# Tuning a minibinder against a Streptomyces leucine-rich repeat protein

Our target was a leucine-rich repeat (LRR) protein from Streptomyces.

Target sequence: MPLADLPALWRLGLRNLAADRLSGIAAHPGVTHLTVTGRQPLVLDGLRAWKSLKELEVSEPAAFDDALDALREHSRISVLGLTAFPWARRPTRPAAVPTIRELSVQAPDHGGDLGVLRPLFPGVTHLRLDASARRVLDLTPLHSWPGLRVQVNGLTRGRLIGAEELGDRLNASPG

Starting binder: MRLSRWRYRLSRPDGAEIELEARFPPPDDGAMDRIVVRALLGILDPDDPDADPDSDVTVTRERLD

Backbone model:
């Protein structure tokens, strides 16, 4: 029985799969929440076939430029989680995905620049940062992002550079 | 026929896990579990059309409402 024959399905989570591409999974027309955390980066080919998708979480996108194109073309996804955001990579072509409203990422290592996020996701109003594996995080690049609300998990405010300038837009939880 | 919200989890010894949430009629003596497990095994082993729903997997389910 194929997965598409479960017509009342709305949430699907897939963990520790060996799969390296999304198109290897039969899309479901009713799923609104999809999580795919695998053992390797995931090519987001075939994302458009997930017609009702609103929330997507993946561990790491393969082919960063193509993943951004796929997200832009699937205009209904508004909540995005990337647990292994490729902080060292830059898109090689124009890459904005303006329809993402909520973004969750693992915070960068020391020296990573949160300022790379706004050009990629200019519509984000809520940013969630998993800092549980970090000792310090520099929030200064977010000061120029108007109205952005920031949630940091895994570090106290004393470990957050530039936290005072965010004021009530920042929630920090030690984890 | 009344539908309830259910969460199914399927895990294999190799560490692969699938979770779904869906609405079903109240499950009978495992017939729905077999349907769900077969659908989930199609994700894990897409080239094995004869995958046995009684294979070495762990299946749990939980009513959400």

Every structure and outcome here came from a computer prediction, not from a laboratory measurement.

## The paired strands

Let's begin with two binder mutations, E19→Q and E21→Q. E19 made a backbone hydrogen bond to target G13, while E21 paired with target W10 and R11 and formed a salt bridge to the latter. Predicted binding was about the same, so the starting design remained the parent, our running best. Both glutamines kept the backbone pairing, and Q21 hydrogen-bonded to R11, suggesting that the charges were dispensable.

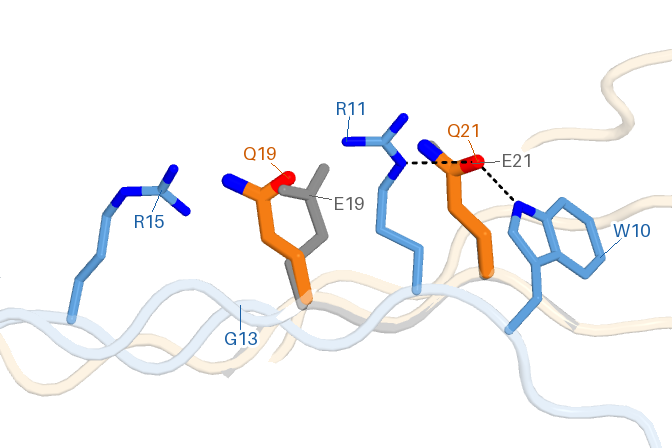
E19→Q and E21→Q near target W10, R11, G13 and R15, with old side chains gray, new ones orange and target residues blue. The close-ups each come from a single predicted structure, whose polar contacts are dashed; some don't hold up in repeat predictions, and the text doesn't count them.

Next came E17→N with A22→S. E17 had a backbone bond and a salt bridge to target R15, and A22 rested against target L9. This variant was a poorer predicted binder. It could not be placed reliably on the target, leaving no contacts to explain why.

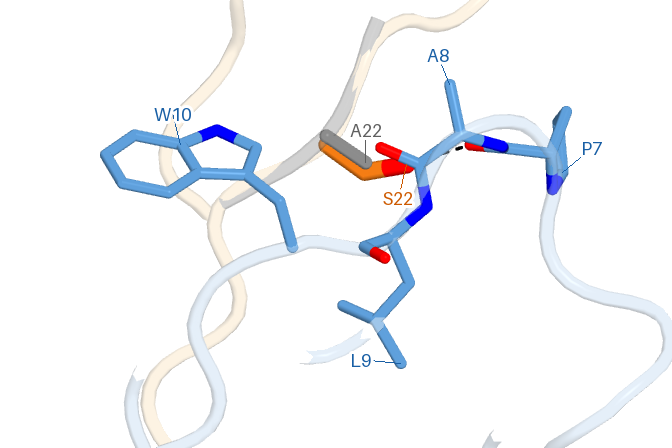
A22→S beside target P7, A8, L9 and W10.

What about I18→A with E21→F? I18 lay against target L14, and E21 against target W10 and R11. The pair was computed to be favorable and became the parent. A18 only grazed target G13 and L14, while F21 kept the backbone pairing and leaned on W10 and R11 without a salt bridge. Less bulk at 18 or a ring at 21 might have helped; this variant couldn't separate them.

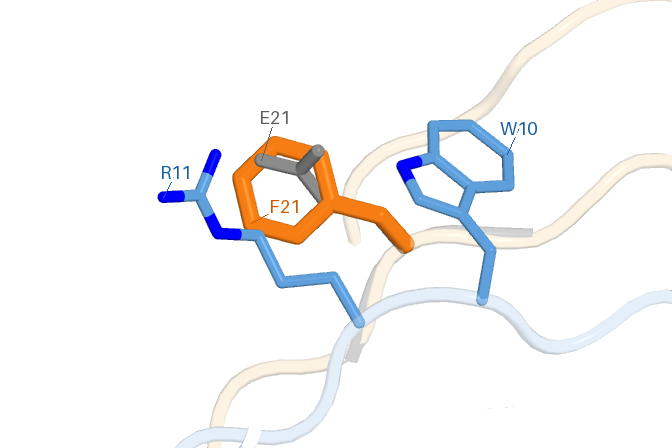
E21→F beside target W10 and R11.

A16→I then enlarged a residue that only brushed target R15, N16 and R39. The result was a better predicted binder, and the mutation was carried forward. I16 reached target L17, and binder L20, F24 and I43 gained nonpolar contacts. That packing probably outweighed the losses, which included a salt bridge from binder D14 to target R39.

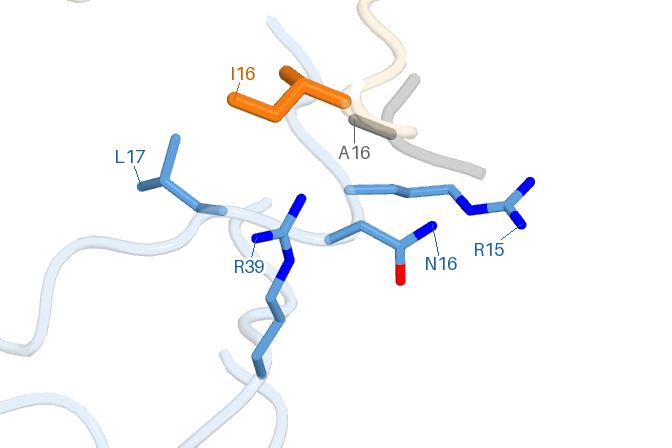
A16→I among target R15, N16, L17 and R39.

## Along the target edge from L6 to N16

Now consider F21→Y with A22→Y. F21 lay over target W10 and R11, and A22 touched target L9. Together they were computed to be strongly unfavorable. Y21 kept the same partners, but Y22 spread across target L6, A8 and L9, and binder F24 lost L6. That hinted at crowding around position 22.

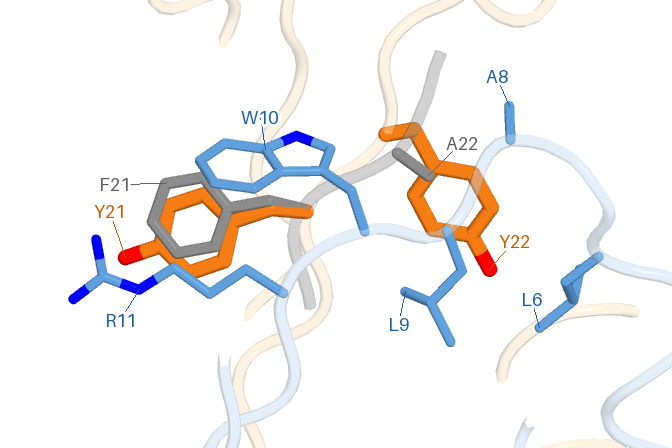
F21→Y and A22→Y with target L6, A8, L9, W10 and R11.

At the strand's other end, G15→F came with E17→Q. The glycine's backbone bonded to target N16, and the glutamate held target R15. This was a far poorer predicted binder. The binder shifted, F15 made only glancing contact, and Q17 retained just its backbone bond. Losing either glycine's flexibility or the salt bridge could have been responsible.

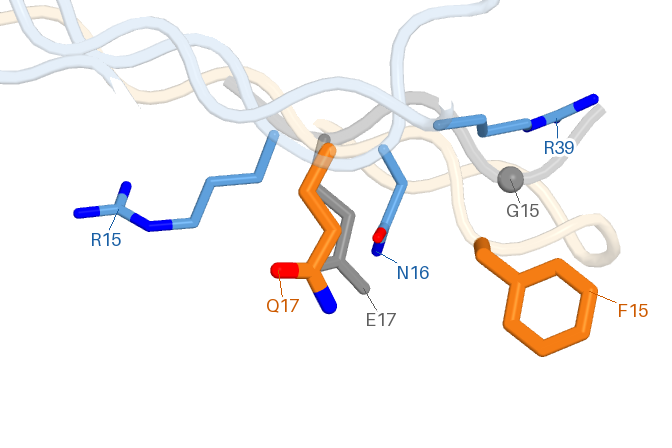
G15→F and E17→Q near target R15, N16 and R39.

L20→K and V36→D introduced two charges. L20 nestled against target L9 and L12, while V36, on the binder's helix, skimmed target L6. The combination was computed to be highly unfavorable. No dependable bound arrangement emerged, so I can only suggest that burying charges among leucines cost too much.

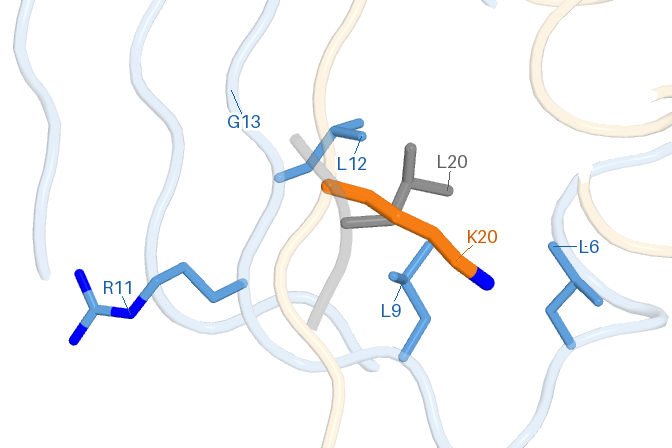
L20→K with target L6, L9, R11, L12 and G13.

Then A22→Y appeared alone, replacing the methyl group that met target L9. It gave a much poorer predicted binder. Again the tyrosine contacted target L6, A8 and L9, and again binder F24 lost target L6 and binder R5 lost target W10. This mutation was enough to do the damage, apparently by gaining contacts at its neighbors' expense.

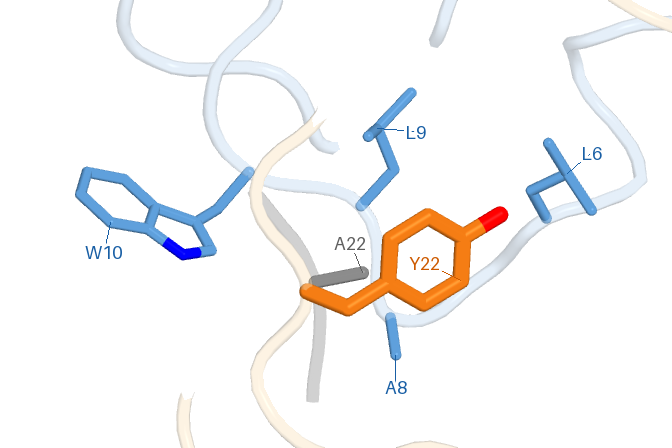
A22→Y beside target L6, A8, L9 and W10.

E17→Y put a ring in place of the glutamate salt-bridged to target R15. This was computed to be unfavorable. Y17 kept the backbone bond but lay against target N16, the binder moved, and its D14 and G15 lost their hydrogen bonds to the target. The salt bridge may have helped hold this end in position.

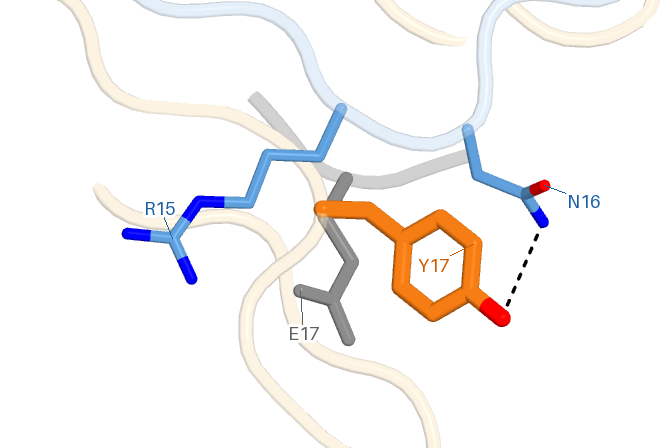
E17→Y beside target R15 and N16.

## The helix and its neighboring strands

M32→L, in the helix, came with T60→E, in the third strand. Neither original residue touched the target consistently. The pair was computed to be roughly neutral, and the parent stayed. The replacements made no lasting contact either, which probably explains it.

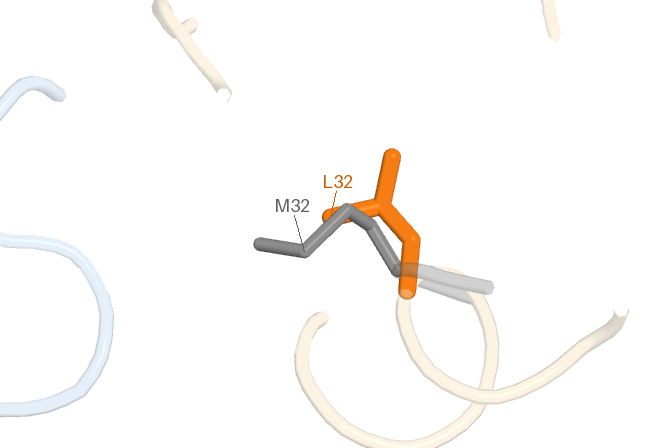
M32→L, with no target residue close enough to draw.

F21→Y returned, this time with G42→N. F21 covered target W10 and R11, and G42, in the helix, lightly touched target A26. This variant was a better predicted binder and became the parent. Y21 preserved the ring's contacts, while N42 only grazed target M1 and A26. Those contacts don't explain the gain, and neither mutation can claim it alone.

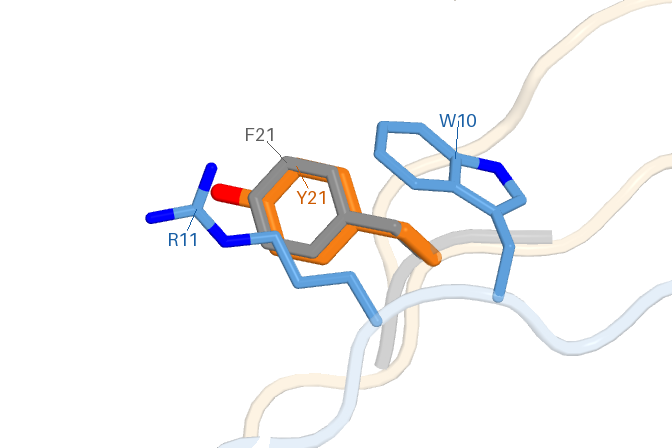
F21→Y beside target W10 and R11.

On that parent, E19→Q was combined with A22→Y. E19 paired with the backbone of target G13, and A22 still met target L9. Out came a far poorer predicted binder. Q19 kept its bond and Y22 touched target A8 and L9, but binder F24 once more lost target L6. Given its earlier effect alone, the tyrosine was the likelier cause.

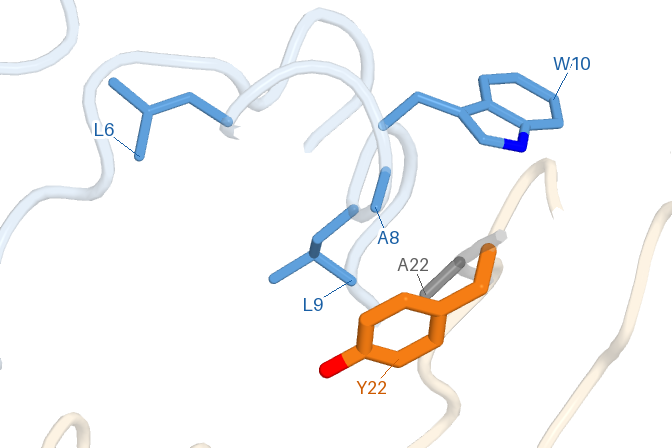
A22→Y near target L6, A8, L9 and W10.

What would E19→A and A22→R do at those same contacts with target G13 and L9? They were computed to be strongly unfavorable. A19 maintained the pairing, and R22 stretched over target L6, A8 and L9, hydrogen-bonding to the backbone of target P7. Yet binder F24 lost L6 here too, suggesting that arginine crowded the site much as tyrosine had.

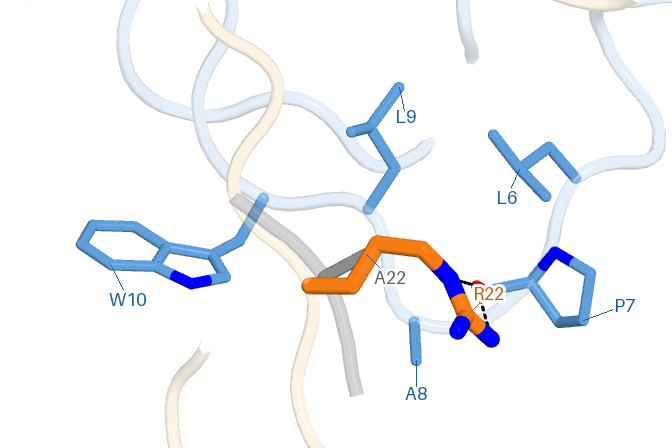
A22→R with target L6, P7, A8, L9 and W10.

## Opposite target G13 and L14

Take A18→L with I35→L. A18 scarcely reached target G13 and L14, and I35 had no regular partner on the target. This made a much poorer predicted binder. L18 engaged target L14 and L35 found target M1, but binder L20 lost target L12, and the salt bridge to target R15 passed from binder E17 to E19. Added bulk may have disturbed the strand's seating.

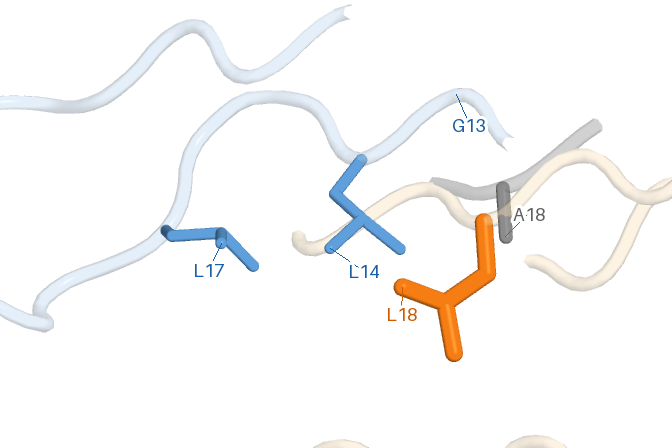
A18→L near target G13, L14 and L17.

A18→I, by itself, restored the starting residue where alanine brushed target G13 and L14. The reversal was computed to be highly unfavorable. I18 regained the packing with L14, but binder E17 no longer lay against target R15, and binder I43 lost its backbone bond to target A26. I would infer that a small residue here let the surrounding interface close, and that I18→A had contributed to the earlier gain.

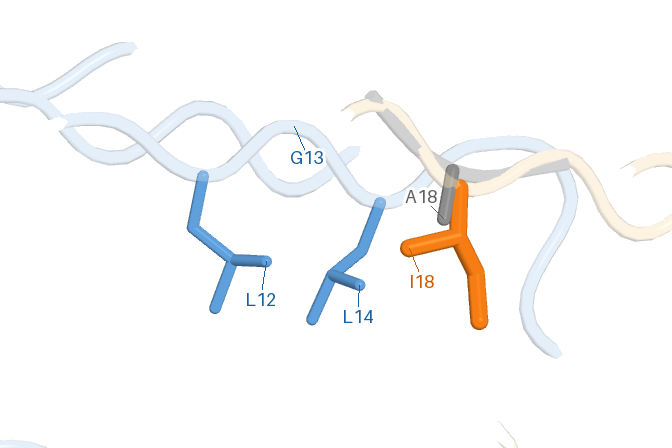
A18→I beside target L12, G13 and L14.

G15→A then accompanied A18→I. G15 hydrogen-bonded to target N16, and A18 sat lightly by target G13 and L14. The variant was a far poorer predicted binder. A15 kept its bond and I18 met L14, while binder I43 lost target L12 and A26. Isoleucine could account for the outcome, so we learned little about position 15.

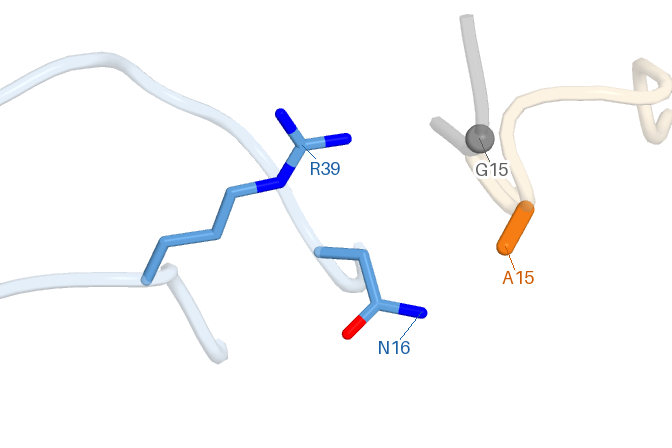
G15→A near target N16 and R39.

I16→W with A18→L enlarged both the residue resting on target L17 and the one skimming target G13 and L14. This was computed to be very unfavorable. W16 made only faint contacts, whereas L18 pressed against target L12 and L14. The tryptophan may have fitted badly, though every enlargement of A18 to leucine or isoleucine had fared similarly.

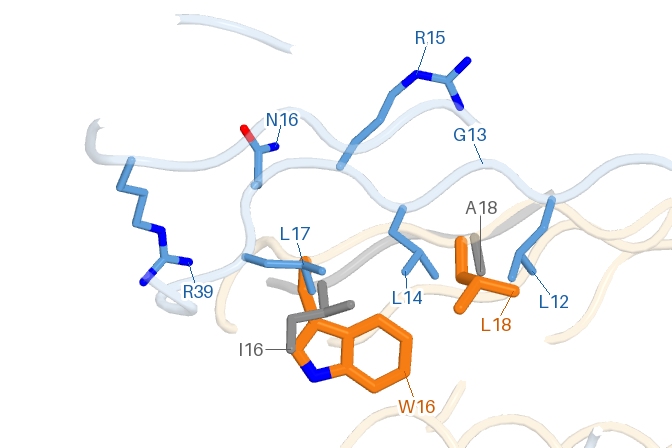
I16→W and A18→L with target L12 through L17 and R39.

A18→S added just a hydroxyl to the alanine that grazed target G13 and L14. It yielded a poorer predicted binder, though the drop was smaller than with isoleucine. S18 made the same light contacts, but binder E17 lost its packing against target R15. Perhaps a polar group was ill suited to this nonpolar spot.

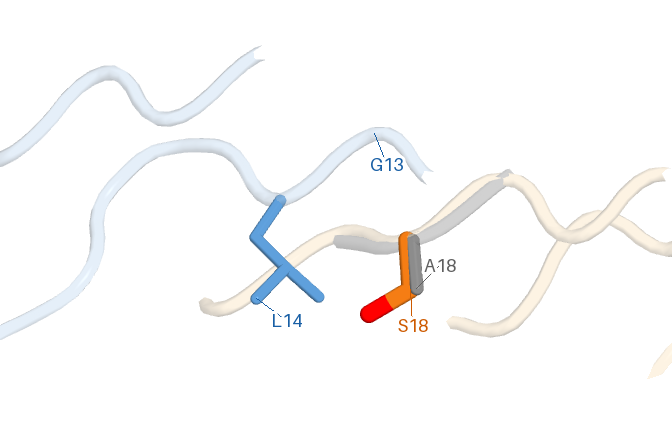
A18→S beside target G13 and L14.

## The whole interface

The best design carried A16→I, I18→A, E21→Y and G42→N, and was a far better predicted binder than the start.

Final binder: MRLSRWRYRLSRPDGIEAELYARFPPPDDGAMDRIVVRALLNILDPDDPDADPDSDVTVTRERLD

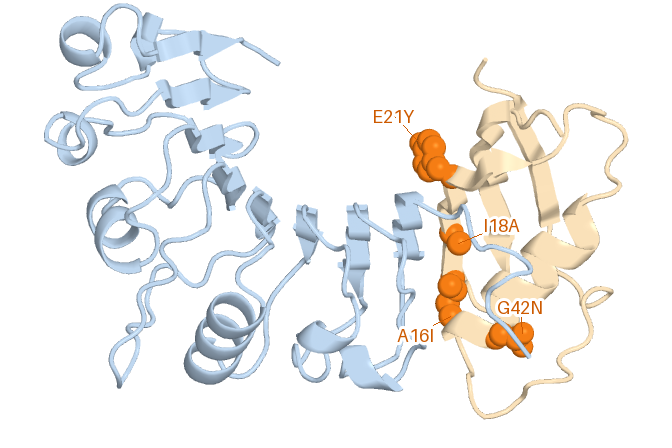
The final complex, with the target pale blue, the binder pale orange and side chains that differ from the start as orange spheres.

So what did this target want? The predictions favored a binder strand whose backbone paired at positions 17, 19 and 21 with target R15, G13, R11 and W10. Along it, they favored isoleucine at 16 against target L17, glutamate at 17 for target R15, and leucine at 20 against target L9 and L12. An aromatic ring at 21 suited target W10 and R11, although its benefit was never isolated. Binder F24, A39, I43 and L44 supplied further nonpolar packing.

Above all, the predictions favored alanine at binder positions 18 and 22. They argued against bulk at either, against a hydroxyl at 18, against giving up the charge at 17 and, less certainly, against charges at 20 and 36. Larger side chains at 18 and 22 repeatedly gained contacts of their own while the interface lost others, so the predictions favored leaving room there for the rest of the binder to settle.